The binder covers a patch of loops and neighbouring strands on an FHA domain-containing protein from Cyanophyceae. The surface is chemically mixed: a histidine, a leucine, an isoleucine and a methionine offer places to pack, while arginines, acidic residues and small hydroxyl-bearing side chains offer polar partners.

The target sequence, which may be a single domain of the protein, is: MSQPTQPDSVTQLQAHQPRLVHVRTGTVVQIPRHQNVLLMGKPNDHLPPDINVAVFPDADVVSRIHARLVVQDAQLAIEDMGSTNGTYVNGQRLRPGERCSLQVGDWIALGKEDKVTFLLQQE

The starting design, a minibinder of 91 residues, is: SKELEKLVEKLMEMIEELKEIVEEMVKEKKKKGEKPKDDPGLQIIAAILDKLIDFIFEFIKIILERGVYSPADYELFRLIDMAYTLVDKIQ

This is the structural model for those sequences.
Amino acid sequence: MSQPTQPDSVTQLQAHQPRLVHVRTGTVVQIPRHQNVLLMGKPNDHLPPDINVAVFPDADVVSRIHARLVVQDAQLAIEDMGSTNGTYVNGQRLRPGERCSLQVGDWIALGKEDKVTFLLQQE
Amino acid sequence: SKELEKLVEKLMEMIEELKEIVEEMVKEKKKKGEKPKDDPGLQIIAAILDKLIDFIFEFIKIILERGVYSPADYELFRLIDMAYTLVDKIQ
């Protein structure tokens, strides 16, 4: 009765995953490693977002199809999907469909500045 | 495609027209101290917007599967948010 049941730690030596931290609440949003595209927005009956921002304060400024995170060649980027109130990276508003590469320490706001804001981290 | 671009243009015209009507009717109701959700005309418009949302999402679901989007596709994504905003003003 002494067999370990935990997974082999060698198979878990993957690169640390990027994560978003909601600035006001400190809530960590994990970015699933098996998805290359994640929709961000408020929920709706037709197409649930991968990252549901309605759980955060002031989310009323966020569109239902607001932005997407794109993982390509181990690079994380964000793209505005035509949102009403815009997507901002480090205070600069993206054009609709503009893809902006993200780096650790970047600030991402969905809608007006400082309302729904995330900090990109890497463990 | 050219056909999607024409569809998006027509949908934009329809939603912009509904926006003008909704904003004027909501303004008039609020001036009178009345609730927009209780107005039968606004409820008809909300039902039309709900059908437009359903219709537009059929295209959005297909477009999202492709993973590559044209300018017209981004305009379609924007139209959904505009339509929901109008429903929210009524309800």

Every complex described here is a computed model, and every outcome is a prediction drawn from it, not a measurement.

At the start, the binder's second helix lies against target H46, L47 and I65. The following loop reaches target R68, and the third helix runs from target E79 and M81 across to S63 and R64. Each trial alters the running best, initially this starting design, and is compared with it.

Trial 1, F77I, leaves predicted affinity about the same. In the third helix, the phenylalanine rests on target M81. Isoleucine keeps that contact and also reaches target I65, while binder R78 slips off target G82. A smaller hydrophobic side chain seems adequate here, but the substitution is not kept.

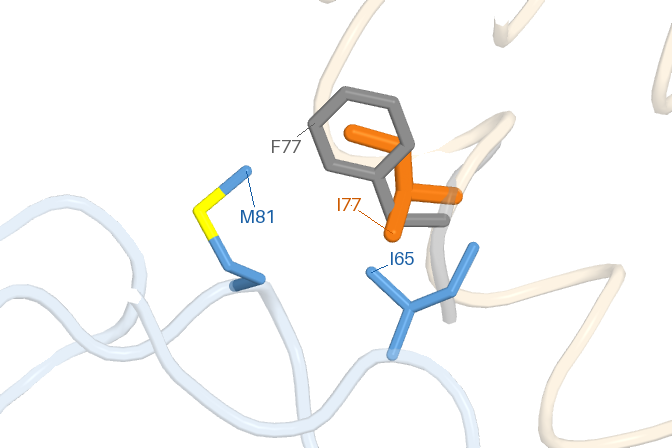
F77I beside target I65 and M81, with the old side chain in gray, the new one in orange and target residues in blue. In every panel, a dashed line is a polar contact in that particular model; the description keeps to bonds found in a majority of the models.

In trial 2, F57L ranks lower. The phenylalanine projects from the second helix against target H46, L47 and I65. The leucine variant cannot be placed reliably on the target, so its contacts are unknown, but a shorter aliphatic side chain may cover this patch less well than a broad ring.

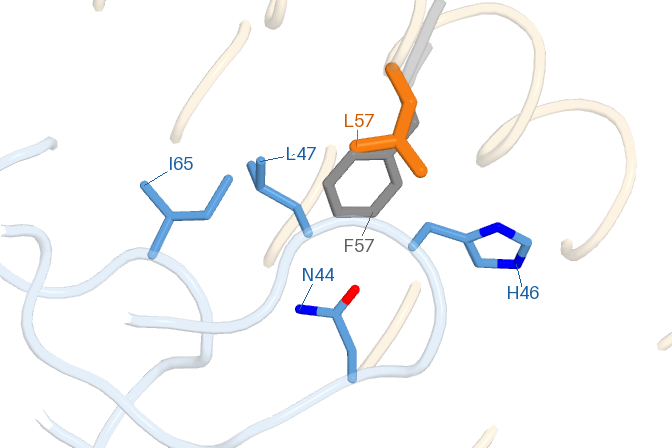
F57L with target N44, H46, L47 and I65.

Trial 3, L64W+D81L, is expected to hurt. Binder L64, in the second helix, meets target L47, and binder D81, in the third, hydrogen-bonds to target S63 and T84. No dependable binding arrangement emerges for the variant. Tryptophan may be too bulky and leucine cannot replace those hydrogen bonds, but the effects cannot be separated.

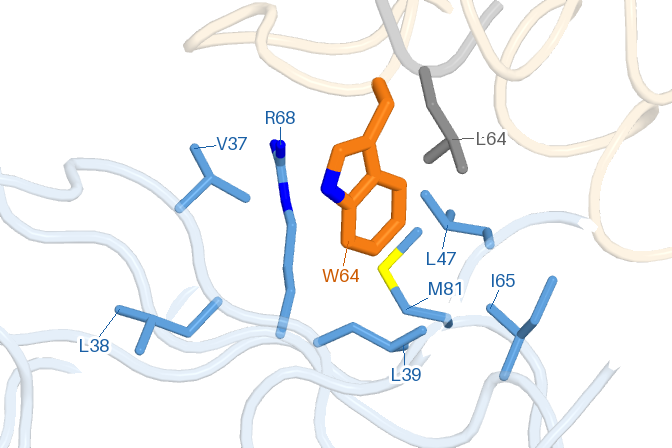
L64W among target residues including L39, L47, I65 and M81.

With Y74K in trial 4, predicted affinity is lower. This third-helix tyrosine hydrogen-bonds to target E79 and lies against E79, M81 and G97. Lysine forms a salt bridge with E79, but gives up the packing and brings a positive charge near target R68. Those costs probably outweigh the new charge pair.

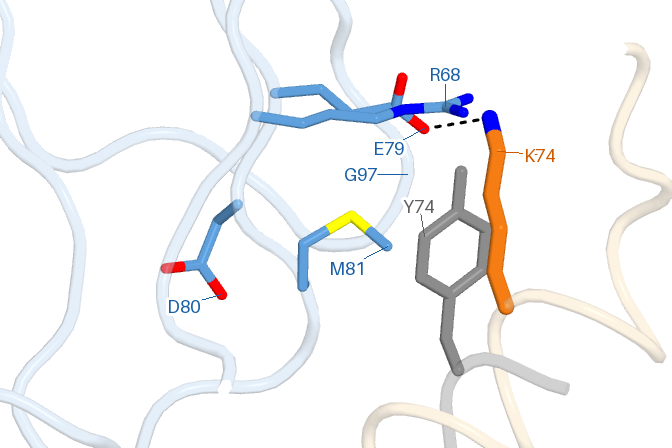
Y74K with target R68, E79, M81 and G97.

Trial 5, I60L, ranks about level with the running best. Isoleucine in the second helix sits against target I65, whereas leucine only grazes it, and binder R78 loses its contact with target G82. Close packing at position 60 appears to matter little.

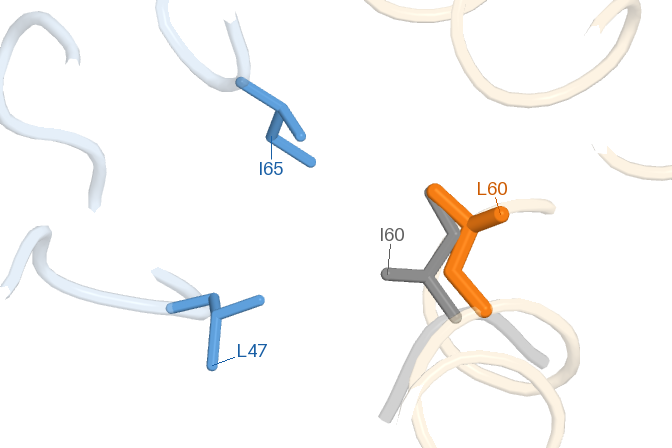
I60L near target L47 and I65.

G67R, in trial 6, is expected to make little difference. The loop glycine hardly reaches target R68, and the arginine variant forms a backbone hydrogen bond to it, while binder R78 again leaves target G82. Such a bond needs no particular side chain, which may be why arginine adds so little.

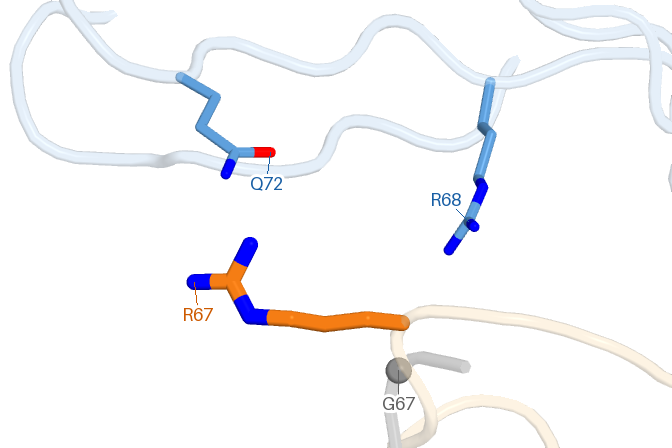
G67R with target R68 and Q72.

Trial 7, R78M+D81R, ranks far lower. In the running best, binder R78 leans on target G82 and binder D81 bonds to target S63 and T84. The variant has no trustworthy modelled placement. Exchanging a short acid for a long positive side chain near target R64 is a plausible cause, though this pair does not isolate it.

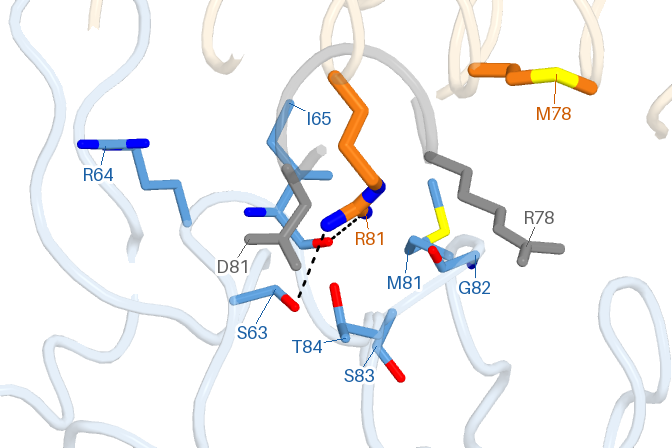
R78M+D81R with target residues including S63, R64, G82 and T84.

Trial 8 tests R78I, and predicted affinity is essentially unchanged. Isoleucine rests on target G82 as arginine does, suggesting that this third-helix position does not need a positive charge.

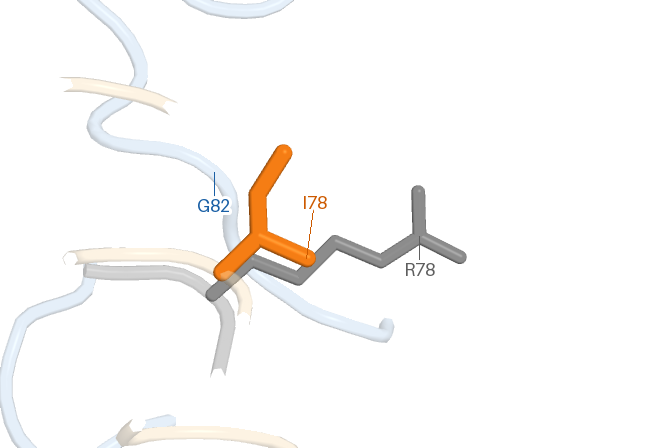
R78I next to target G82.

In trial 9, Y69T ranks about the same. The loop tyrosine hydrogen-bonds to target R68 and packs against R68 and M81, while threonine makes no lasting contact. The contacts alone do not explain why this loss is tolerated.

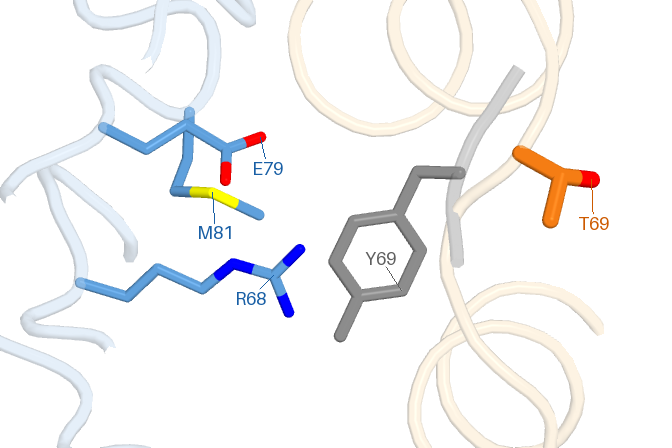
Y69T with target R68, E79 and M81.

Trial 10, D81Y, is expected to hurt badly. A large ring replaces the aspartate that bonds to target S63 and T84, and the model no longer settles on a convincing complex. Every variant that replaces binder D81 shares this problem, suggesting that the polar site favors a small acidic side chain.

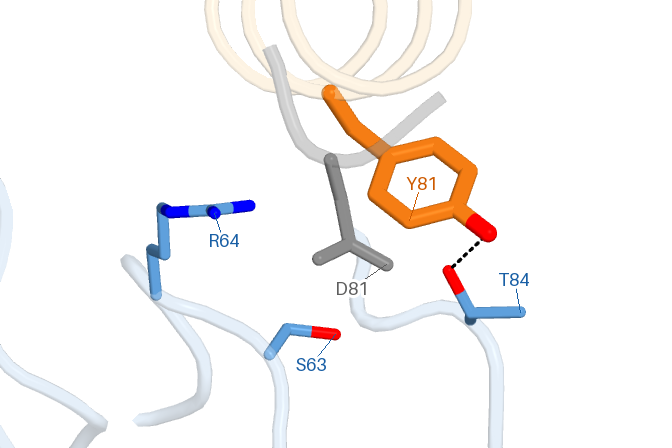
D81Y with target S63, R64 and T84.

Y69F, in trial 11, ranks higher and becomes the running best. Phenylalanine keeps the packing against target R68 and M81 without the hydrogen bond to R68, and binder R78 loses its contact with target G82. Perhaps the ring is useful while the hydroxyl costs more to pull from water than its bond repays. That would also fit the even result for threonine, which sheds both benefit and cost.

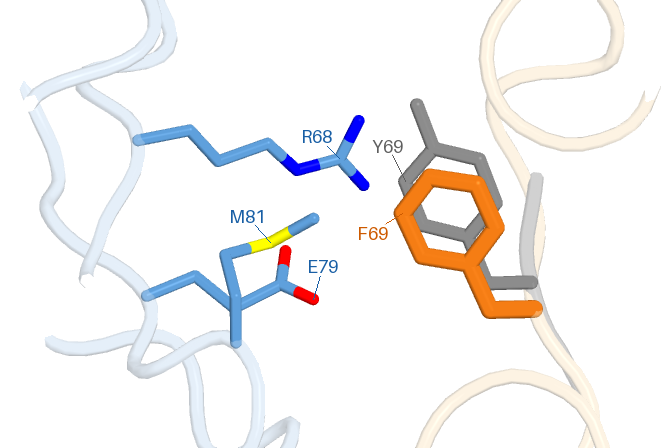
Y69F with target R68, E79 and M81.

Trial 12 adds K61H, with little change in predicted affinity. The second-helix lysine lies against target H46 and hydrogen-bonds to its backbone, whereas histidine packs against target L47. The exchange seems even, and K61 stays.

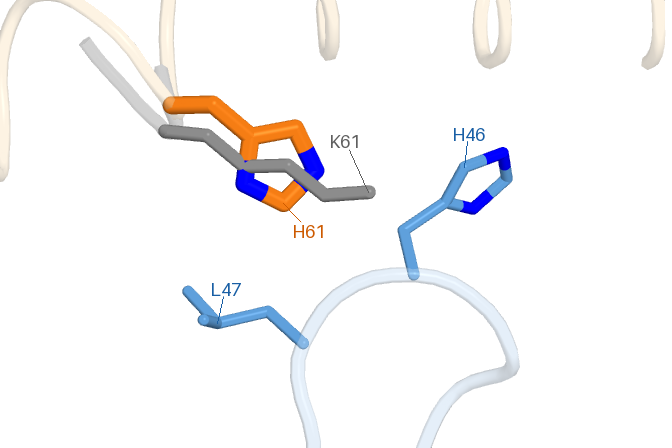
K61H beside target H46 and L47.

In trial 13, F57Y+I60V gives higher predicted affinity, and both substitutions are carried forward. Tyrosine keeps a ring against target H46 and L47, loses the packing with I65 and adds a hydrogen bond to target N44. Valine only brushes target L47 and I65, where isoleucine packed against I65. The new bond is an appealing explanation, but neither substitution is tested alone, so the credit belongs to the pair.

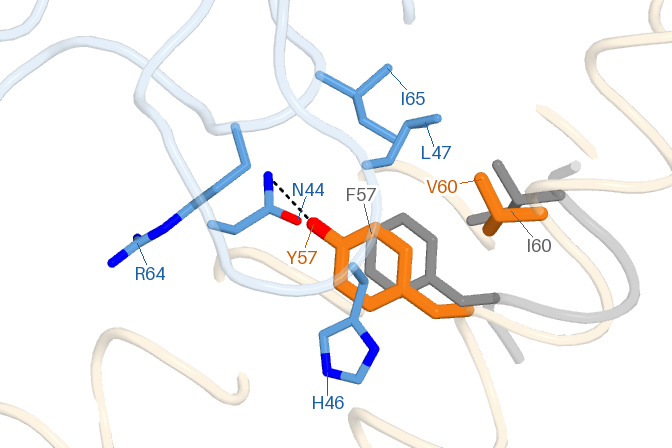
F57Y+I60V with target N44, H46, L47 and I65.

Trial 14, I80F, ranks far higher and joins the running best. Isoleucine in the third helix scarcely reaches target R64 and I65, whereas phenylalanine packs against target N44, H46 and I65. The larger ring probably fills space that was left open.

The surrounding contacts shift too. Binder Y57 trades its bond with target N44 for one to the backbone of H46, binder D81 gains a backbone hydrogen bond to target R64, and binder Y84 bonds to the backbone of target D45. Meanwhile, target H46 loses its packing with binder D54 and its backbone bond with binder K61. A single substitution can thus reshape contacts well beyond its own.

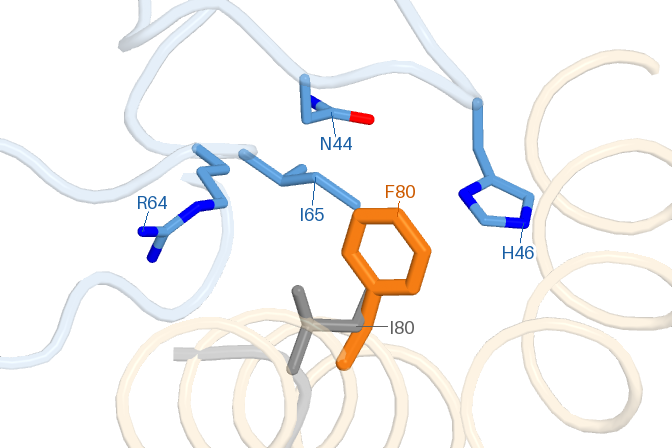
I80F with target N44, H46, R64 and I65.

F69H+F77Y, in trial 15, is expected to hurt. Histidine fails to hold the contacts that binder F69 makes with target R68 and M81, while tyrosine at 77 retains the packing against target I65 and M81. The hydrogen bonds from binder G67 to target R68 and from binder Y74 to target E79 also disappear. Both substitutions add polarity around target M81, and either could be loosening this side of the interface.

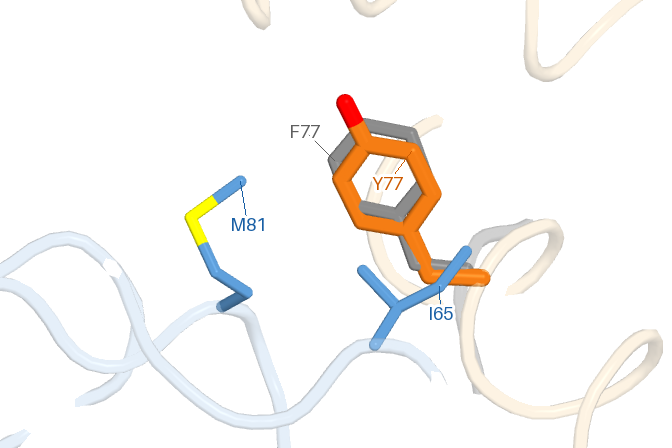
F77Y beside target I65 and M81.

Trial 16 introduces Y84P, and predicted affinity is lower. The tyrosine lies against target N44, H46 and R64, with hydrogen bonds to H46 and the backbone of D45. Proline retains only the R64 contact. Binder F80 gains contact with target L47, but binder I53 comes away from target H46. The lost interactions are a likely cause, and proline may also distort the third helix.

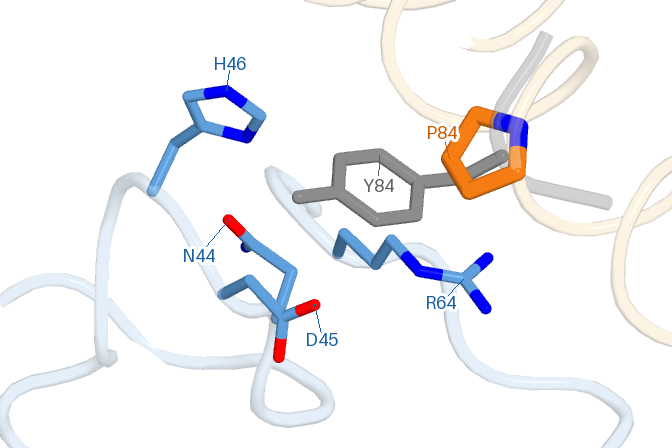
Y84P with target N44, D45, H46 and R64.

In trial 17, R78E ranks about level. Arginine now only skims target G82 and T84, and glutamate makes a hydrogen bond to T84. Even reversing the charge seems to matter little here.

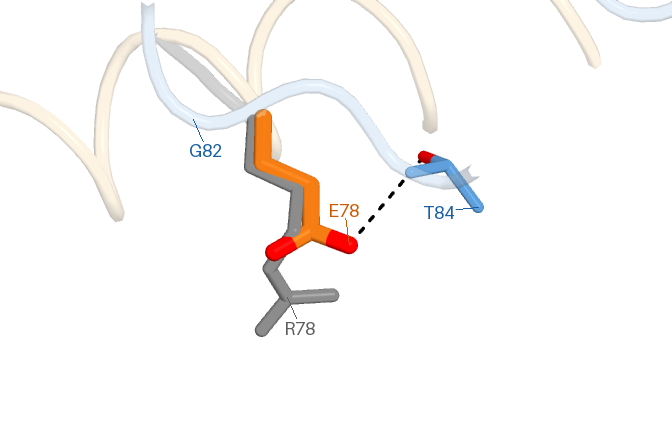
R78E near target G82 and T84.

Trial 18, R78Y, is expected neither to help nor to hurt. Tyrosine settles against target T84 in place of arginine's glancing contacts, but perhaps buries too little surface to make a difference.

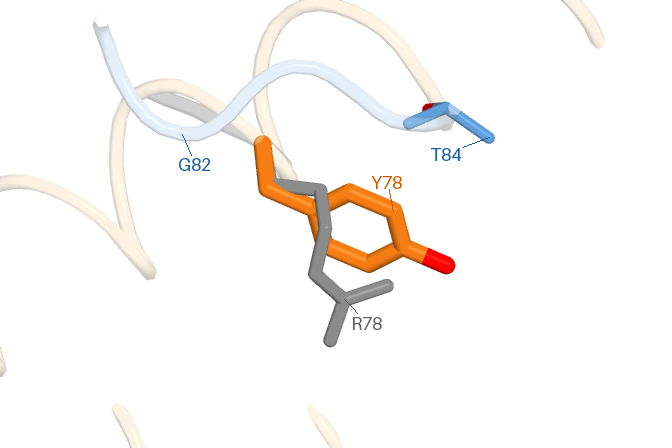
R78Y near target G82 and T84.

With R78H in trial 19, predicted affinity stays about the same. Unlike the loosely engaged arginine, histidine packs against target T84 and hydrogen-bonds to it and to the backbone of G82. Binder D81 gains a bond to target S63, while binder Y74 loses contact with target G82. The added bonds may merely replace bonds to water, and R78 stays.

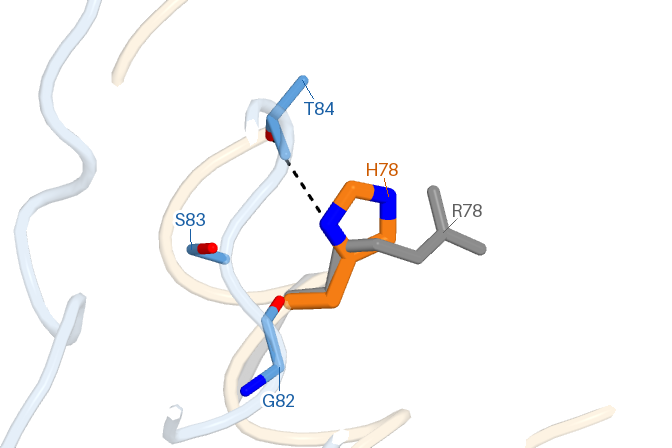
R78H with target G82, S83 and T84.

The best design overall comes from trial 14, carries F57Y+I60V+Y69F+I80F and ranks far higher than the start.

Its sequence is: SKELEKLVEKLMEMIEELKEIVEEMVKEKKKKGEKPKDDPGLQIIAAILDKLIDFIYEFVKIILERGVFSPADYELFRLFDMAYTLVDKIQ

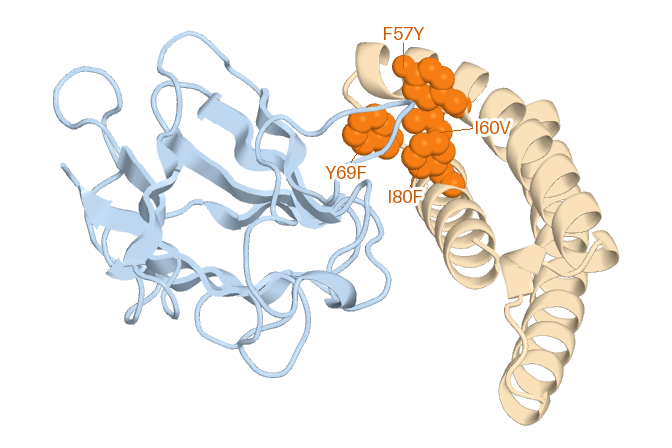
The whole final complex, with the target in pale blue, the binder in pale orange and the side chains that differ from the start as orange spheres.

Against this target, the predictions favor aromatic side chains spread over two neighbouring areas. Around target N44, H46, L47 and I65, they favor phenylalanine at binder position 80, the clearest single gain, along with tyrosine at 84 and a ring at 57, best seen as tyrosine paired with valine at 60. Around target R68, E79 and M81, they favor phenylalanine at binder position 69, tyrosine at 74 and a hydrophobic side chain at 77. Beside these areas, they favor keeping aspartate at binder position 81, which in the final model sits against target S63 and joins binder D88 in forming salt bridges with target R64.

The predictions argue against a bulky replacement at binder position 81 and, less directly, a nonpolar or positive one. They also disfavor leucine at 57, lysine at 74, proline at 84 and the more polar pairing of histidine at 69 with tyrosine at 77. Binder positions 61, 67 and especially 78 tolerate the single substitutions tried, but new contacts there bring no clear gain in predicted affinity.